The target is a bacterial isoprenyl transferase, with the sequence: MTPDPTRLPRHVAIIMDGNGRWAQRRGLPRVDGHRRGAKSVKEVVRAAREMGLRALTLYAFSSQNWDRPPEEVATLMQLLRDYVIDERAEIMENGIRLIAIGEVDRLPDFVRGPLEDLMRDSAGNHSMTLCLALSYGGRESIIAAARALCDLAVRGAMQSAELTEARFSAALQTGGLPQLDLLIRTSGEERLSNFLLWEAAYAELYFTDTFWPDFGREQLQQALESFDSRERRFGLTREQIRSAG

The starting binder is a 69-residue minibinder: MMTKSEIIDRKRERMQIMYHYLKGKNGSVSDEAQELYDEFTELYEQGEDVDLDEFLRVFRKFSAIVVKS

Predicted complex (target, then binder):
């Protein structure tokens, strides 16, 4: 069953969890889980664009992930670099605009350079925006927006009475993206983990036990069908319940 | 604004990641890269007393090797 295109979420975000547990259960090194998870990213990005999503945000590296062993961090940075290089042709040919949010300047130059090159080269693309959250934290994002607005006020470019939800949203790194309608988390955990805290205030939450390496087109389709079904079921079910009671 | 101590700690963090990246990618680290890594480590051990310009120069040389690799 294909979701009605007019009922697609405008912006989908995914917490890609479970790479380590996926590998552990198979007796494999954690690096194999991360490598397999990178393949899922390619499949899901392609599927999201083909399905007509306007924006897809992936929690690729949290600010807390810097605390992992340096060799694991290096592997994640290599996988990001490889993704950016290997997928450049597809991103450009399919009109995908790549952006990054978070502390991008904190990334090592060997990955930051190629990432920034592709972001610059894809900036005119408009088929879908792919947003990578890198060294990202939601609380940190809110503080950064607040500081930027304070700096404007100190310079006389804004009065405090002019601060609204819309103005604050525009000051976030996500300010150019459509409203977040659906947030997916894999691997069975039911929490936000400091991801998109402001943006998710009205988003539907979809939690699945599927580990990220096993999450592909079919799983994305299921999440979109659930989103569409929730809109209809909530309307009918709540109305039916109130009428019965 | 980062303090001198924060700059030093951030560069050490990045240096550790770059070193492990080279080892993972190539199986080993070249003599040139190893010498720069060892020099960086000695400078890092000076803490706040380090000549920051020299520290950053060694860091940038190592980073350039990694980018080219």
């Amino acid at each position: 069953m294909t979701p009605d295109p007019t009922r697609l979420p405008r912006h989908v975000a995914i917490i890609m969890d479970g790479n380590g547990r996926w590998a552990q259960r198979r007796g494999l090194p954690r690096v194999d889980g991360h490598r397999r998870g990178a393949k899922s990213v390619k499949e899901v990005v392609r599927a999201a664009r083909e399905m007509g999503l306007r924006a897809l945000t992936l929690y690729a590296f949290s600010s807390q992930n810097w605390d992992r062993p340096p060799e694991e961090v290096a592997t994640l940075m290599q996988l990001l670099r490889d993704y950016v290089i290997d997928e450049r042709a597809e991103i450009m040919e399919n009109g995908i605009r790549l952006i990054a949010i978070g502390e991008v300047d904190r990334l090592p130059d060997f990955v930051r350079g190629p990432l920034e090159d592709l972001m610059r080269d894809s900036a005119g693309n408009h088929s879908m925006t792919l947003c990578l959250a890198l060294s990202y934290g939601g609380r940190e994002s809110i503080i950064a927006a607040a500081r930027a607005l304070c700096d404007l006020a100190v310079r006389g470019a804004m009065q405090s009475a002019e601060l609204t939800e819309a103005r604050f949203s525009a000051a976030l790194q996500t300010g150019g993206l459509p409203q977040l309608d659906l947030l997916i988390r894999t691997s069975g955990e039911e929490r936000l983990s400091n991801f998109l805290l402001w943006e998710a205030a009205y988003a539907e939450l979809y939690f699945t036990d599927t580990f990220w390496p096993d999450f592909g087109r079919e799983q994305l389709q299921q999440a979109l069908e659930s989103f569409d079904s929730r809109e209809r079921r909530f309307g009918l079910t709540r109305e039916q319940i109130r009428s019965a009671g | 604004m980062m303090t001198k101590s924060e700059i030093i700690d951030r560069k050490r963090e990045r240096m550790q990641i770059m070193y492990h990246y080279l080892k993972g990618k190539n199986g080993s680290v070249s003599d040139e890269a190893q010498e720069l890594y060892d020099e960086f480590t000695e400078l890092y051990e000076q803490g706040e007393d380090v000549d920051l310009d020299e520290f950053l120069r060694v860091f940038r040389k190592f980073s350039a090797i990694v980018v080219k690799s």

The site pairs a helical stretch of the target, including Trp66, Pro70, Val73 and Ala74, with a neighboring segment running from Asp105 to Phe110. The binder lays its first helix across both, and its third helix reaches the target's Asp109 and Phe110. All structures and effects described here come from computation, not measurement. Each design is compared with the template, the best binder up to that point.

Introducing R14S/I17L/V66A greatly lowers predicted affinity. In the template, Arg14 hydrogen-bonds to the backbone of the target's Asp105 and Arg106 and rests on Pro108. Binder Ile17 packs against the target's Trp66, Val73 and Ala74, and binder Val66 against Phe110. Serine is probably too short to replace arginine, but the variant has no reliable pose, and the three effects cannot be separated.

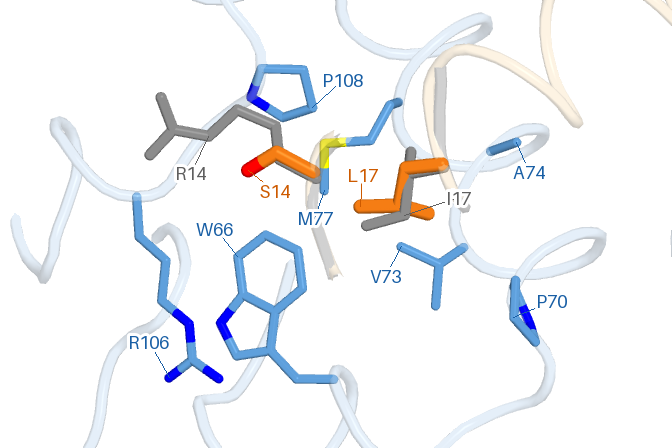
I17L and R14S are overlaid on the template's pose near target Trp66, Val73, Arg106 and Pro108, with old side chains gray, new ones orange and target residues blue. Dashes in these pictures mark polar contacts in a single prediction; a bond that most other predictions lack is treated as absent in the text.

The computed effect of S63P is strongly unfavorable. Ser63, in the binder's third helix, only grazes the target's Asp109, yet the variant finds no dependable pose. Proline lacks a backbone amide hydrogen, so it may disrupt the helix itself.

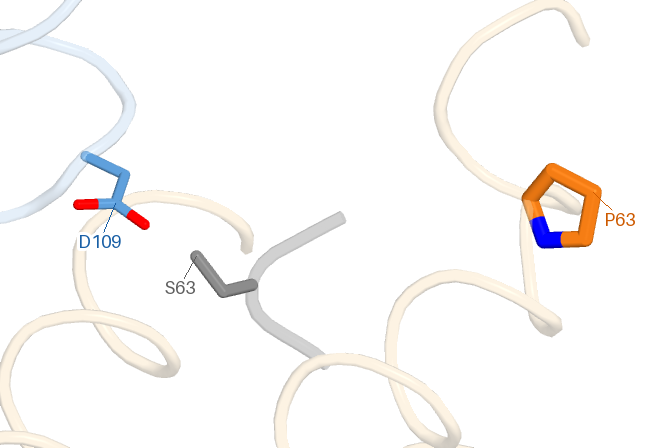
S63P is overlaid on the template's pose beside target Asp109.

Edited by Y21E, the binder is expected to bind far less strongly. Its Tyr21 lies against the target's Gln78 and Phe110. Glutamate puts a charge where a broad aromatic ring was, which plausibly explains why no clear binding mode remains.

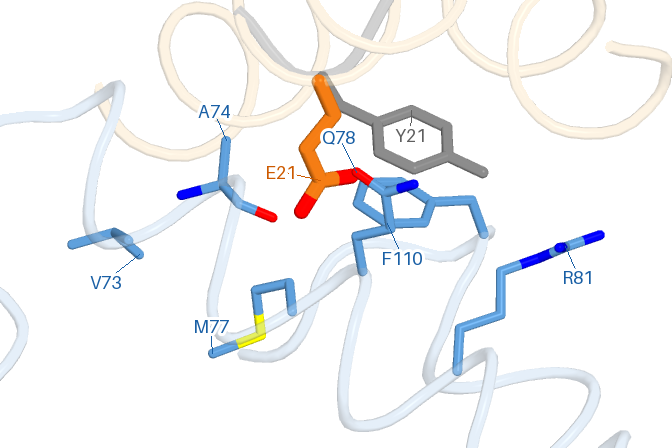
Y21E is overlaid on the template's pose near target Gln78, Arg81 and Phe110.

With R10D/E13Q/Y21M in place, predicted binding is much weaker and the pose uncertain. Binder Arg10 packs against the target's Arg106 despite their like charges, while binder Glu13 forms a salt bridge with that arginine and touches Trp66. Aspartate might seem a better partner for Arg106, but any benefit is hidden in a design that also gives up Glu13's charge and Tyr21's ring.

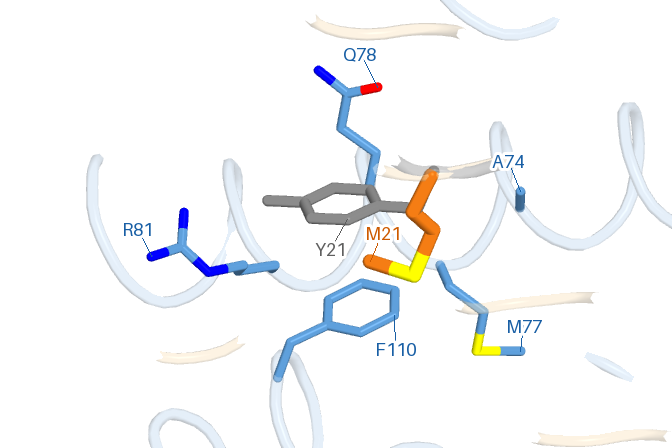
Y21M is overlaid on the template's pose near target Met77, Gln78 and Phe110.

In the model, V67A appears to compromise binding. Binder Val67 rests on the target's Asp109, whereas alanine makes no lasting contact. Elsewhere, binder Ile17 gains the target's Pro108 and Phe110 as Arg14 loses Pro108. The shift evidently does not repay the lost packing.

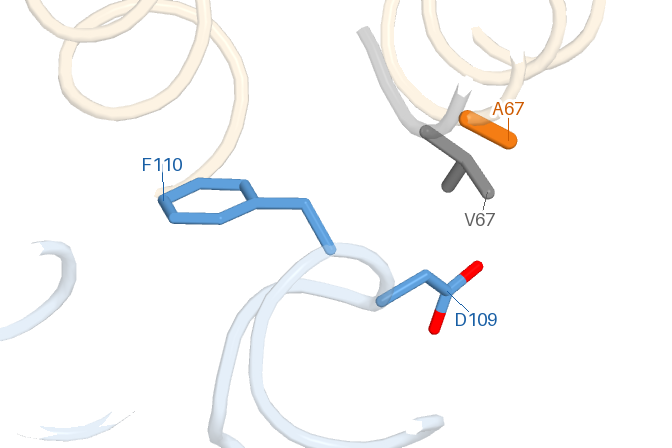
V67A is shown beside target Asp109 and Phe110.

In the R10E/R14L variant, the binder's predicted hold is far weaker, with no trustworthy pose. Both edited arginines contact the target's Arg106 in the template. Leucine's side chain cannot donate the hydrogen bonds that Arg14 makes to the target backbone, a likely cost, although R10E may also contribute.

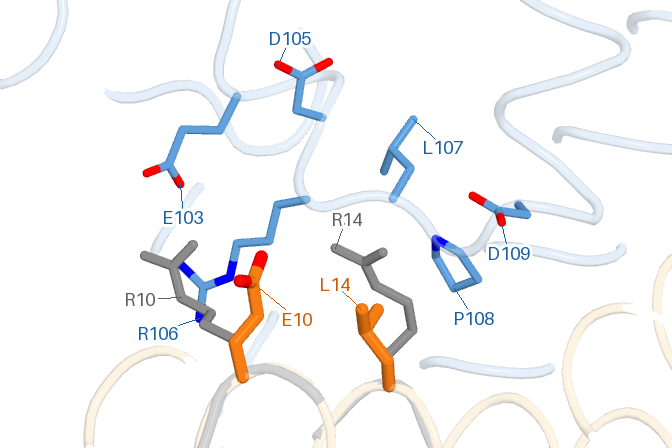
R14L and R10E are overlaid on the template's pose near target Glu103, Asp105, Arg106 and Pro108.

Introducing E13D/H20N sharply reduces computed affinity. Aspartate keeps the charge of binder Glu13 but may fall short of the target's Arg106. Asparagine offers less surface than binder His20, whose ring lies on the target's Pro70 and Glu71. Either edit could account for the loss of a settled pose.

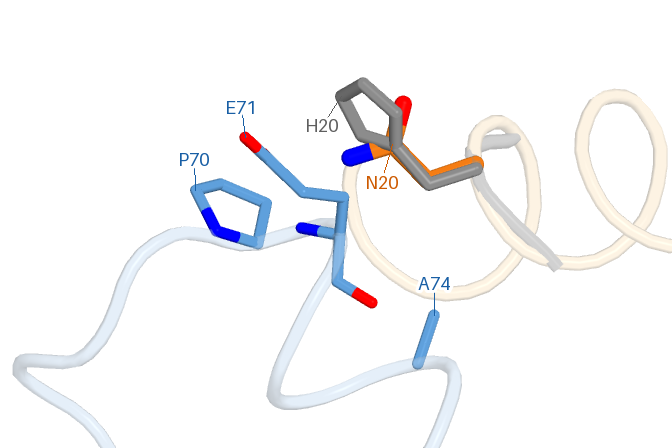
H20N is overlaid on the template's pose near target Pro70, Glu71 and Ala74.

The predicted effect of I17T is highly unfavorable, and the complex no longer takes a definite shape. Threonine keeps isoleucine's branching but is smaller and carries a hydroxyl. The target's Trp66, Val73 and Ala74 seem to require a fuller, nonpolar partner.

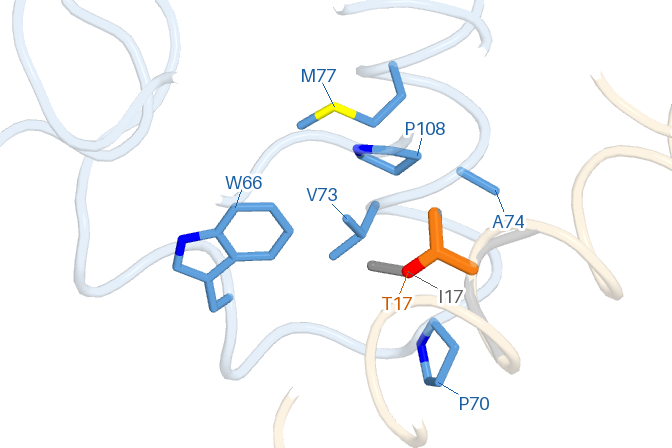
I17T is overlaid on the template's pose near target Trp66, Val73 and Ala74.

With E13F, the binder should bind much less strongly, according to the model. Phenylalanine could in principle pack against the target's Trp66, but it cannot keep the salt bridge to Arg106. No reliable pose emerges, suggesting that the charge matters or that the ring does not fit.

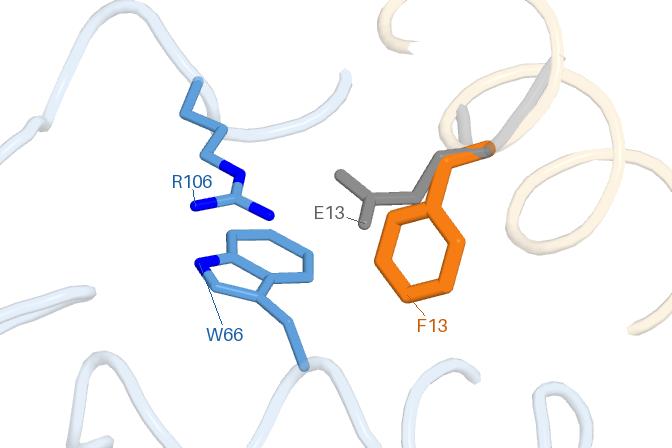
E13F is overlaid on the template's pose beside target Trp66 and Arg106.

With G24M in place, predicted binding is stronger than for the template. Gly24, in the binder's first helix, has no steady contact, whereas methionine reaches the target's Ala74, Thr75 and Gln78. Its flexible, nonpolar chain probably covers unused surface, and it also suits a helix better than glycine does. This design becomes the template.

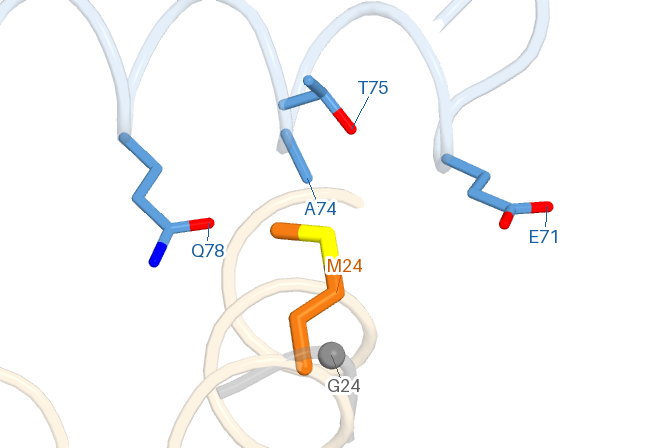
G24M is shown with target Glu71, Ala74, Thr75 and Gln78.

R10S/I17L appears to compromise modelled binding severely, leaving the pose unresolved. Serine is unlikely to reach the target's Arg106, and leucine branches differently from isoleucine against Trp66, Val73 and Ala74. Both designs containing Leu17 so far fare badly, but neither isolates it.

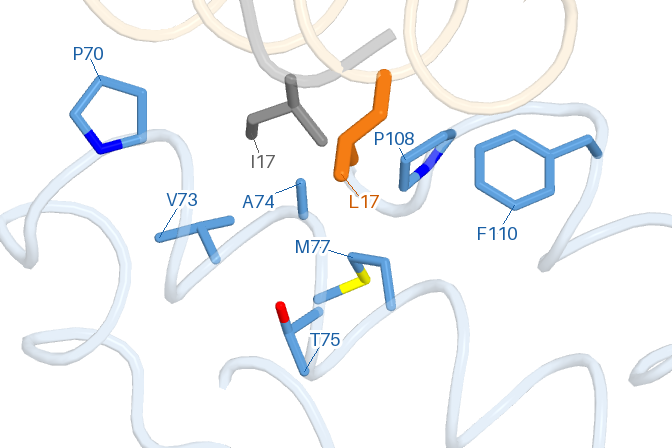
I17L is shown near target Val73, Ala74, Met77 and Phe110.

In the R14K/V66A variant, the computed hold on the target is stronger. In this template, Arg14 hydrogen-bonds to the backbone of the target's Arg106. Lysine bonds to that of Asp105 instead and packs against Arg106 and Pro108. Binder Ala66 still touches the target's Phe110, and binder Ile17 gains Pro108 and Phe110. The slimmer side chains may let the surfaces settle together, though neither edit can be credited alone. Both are carried forward.

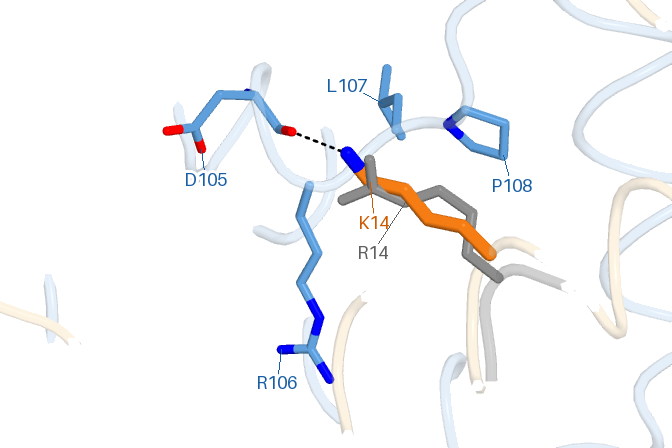
R14K is shown with target Asp105, Arg106, Leu107 and Pro108.

Introducing S5A/Q16V/S63N raises predicted affinity. Binder position 5 has no steady contact before or after. Binder Val16 packs on the target's Pro70, which glutamine only brushed, and binder Asn63 packs against and hydrogen-bonds to Asp109, which serine scarcely reached. Matching a nonpolar group to proline and a hydrogen-bond donor to aspartate could each help. All three edits join the template.

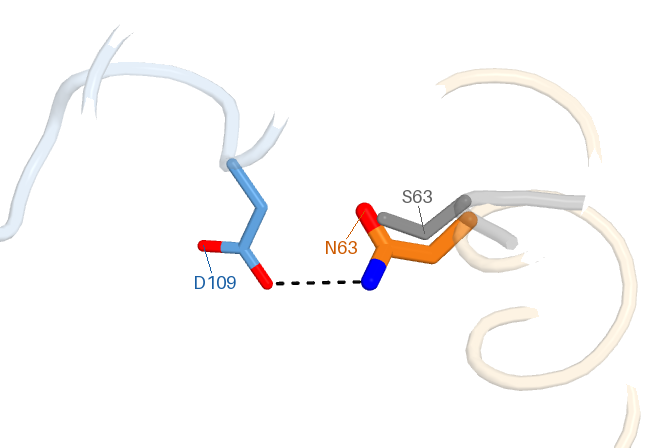
S63N is shown beside target Asp109.

The computed effect of V16D/M18F/M24Q is strongly unfavorable. Binder Asp16 still meets the target's Pro70, but brings a charge to a nonpolar ring. Binder Phe18 keeps methionine's contact with Phe110 and adds Pro108, which binder Ile17 loses. Binder Gln24 trades methionine's packing for hydrogen bonds to the target's Thr75 and the backbone of Glu71. Such bonds may not repay the cost of stripping water from polar groups, though the responsible edit is unknown.

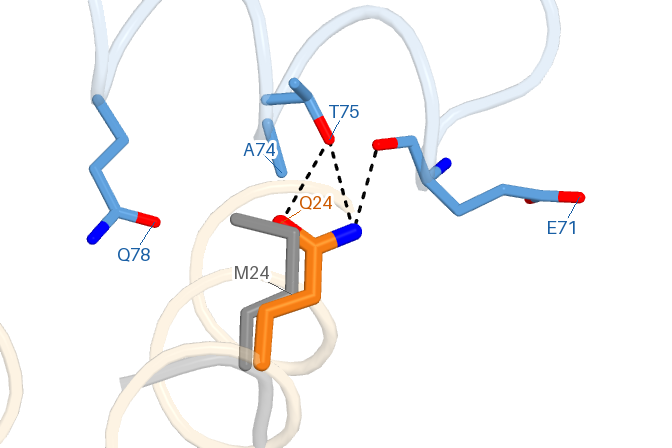
M24Q is shown with target Glu71, Ala74, Thr75 and Gln78.

Edited by K14R/Y21R/A66I, the binder is predicted to bind far less strongly and has no convincing pose. Arg14 was tolerated in earlier templates, so suspicion falls more on the other edits. Arg21 replaces the ring against the target's Gln78 and Phe110 with a charge, while Ile66 adds bulk where alanine now only skims Phe110.

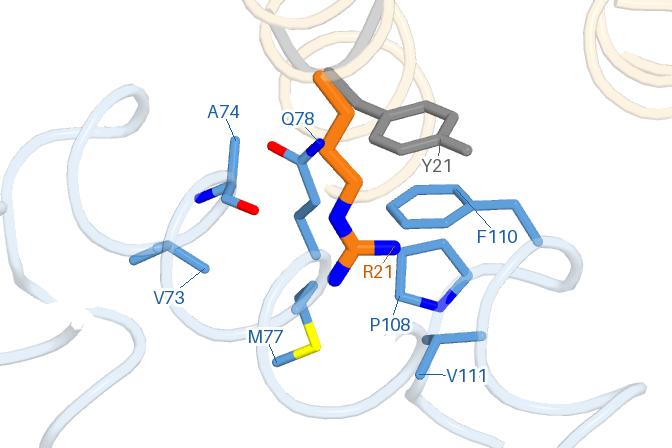
Y21R is overlaid on the template's pose near target Met77, Gln78 and Phe110.

With R10V/K14R/S69A in place, modelled binding is much weaker. In this template, binder Arg10 forms a salt bridge with the target's Glu103 besides packing on Arg106, and valine keeps neither contact. Binder Arg14 only grazes Arg106 and Leu107, without lysine's hydrogen bond, and binder Ala69 loses serine's faint contact with Arg81. The binder's Glu13 also leaves Trp66, and its Ile17 leaves Pro108 and Phe110, suggesting that the first helix has loosened.

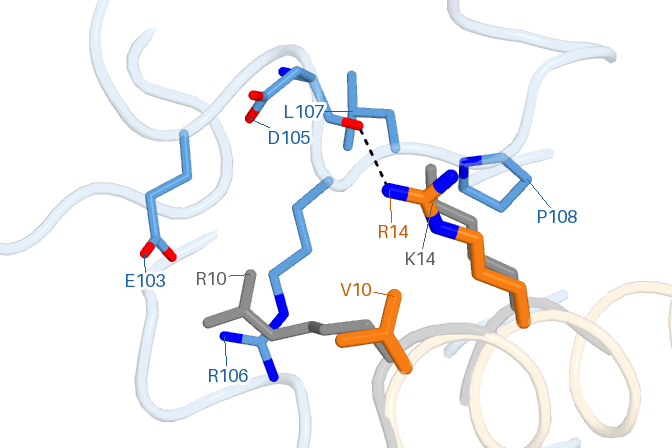
K14R and R10V are shown with target Glu103, Asp105, Arg106 and Pro108.

The best design overall carries S5A/R14K/Q16V/G24M/S63N/V66A. It has a confidently modelled interface and is predicted to bind far better than the starting binder. Its sequence is: MMTKAEIIDRKREKMVIMYHYLKMKNGSVSDEAQELYDEFTELYEQGEDVDLDEFLRVFRKFNAIAVKS

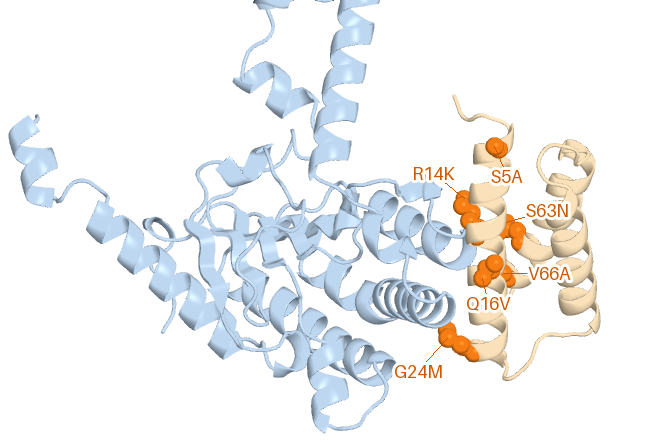
The final complex shows the target in pale blue and the binder in pale orange, with side chains that differ from the start as orange spheres.

The predictions favor a first helix with a well-fitted, largely nonpolar face. Binder Ile17 sits at its center, contacting the target's Trp66, Val73, Ala74, Pro108 and Phe110. Around it, the binder's Tyr21 and Met18 cover Phe110, Val16 and His20 cover Pro70, and Met24 extends the face to Thr75 and Gln78. Nearer the start of the helix, long charged side chains are preferred: Arg10 for the target's Glu103, Glu13 for Arg106, and Lys14 for the backbone of Asp105. On the third helix, the favored design keeps position 66 small and meets the target's Asp109 with Asn63 and Val67.

Single edits argue against a small polar residue at binder position 17, an acid at 21, an aromatic replacement for Glu13, proline at 63 and trimming Val67. Combined edits suggest, less firmly, avoiding shorter side chains at 10, 13 and 20, uncharged ones at 14, and polar ones in place of Val16 and Met24.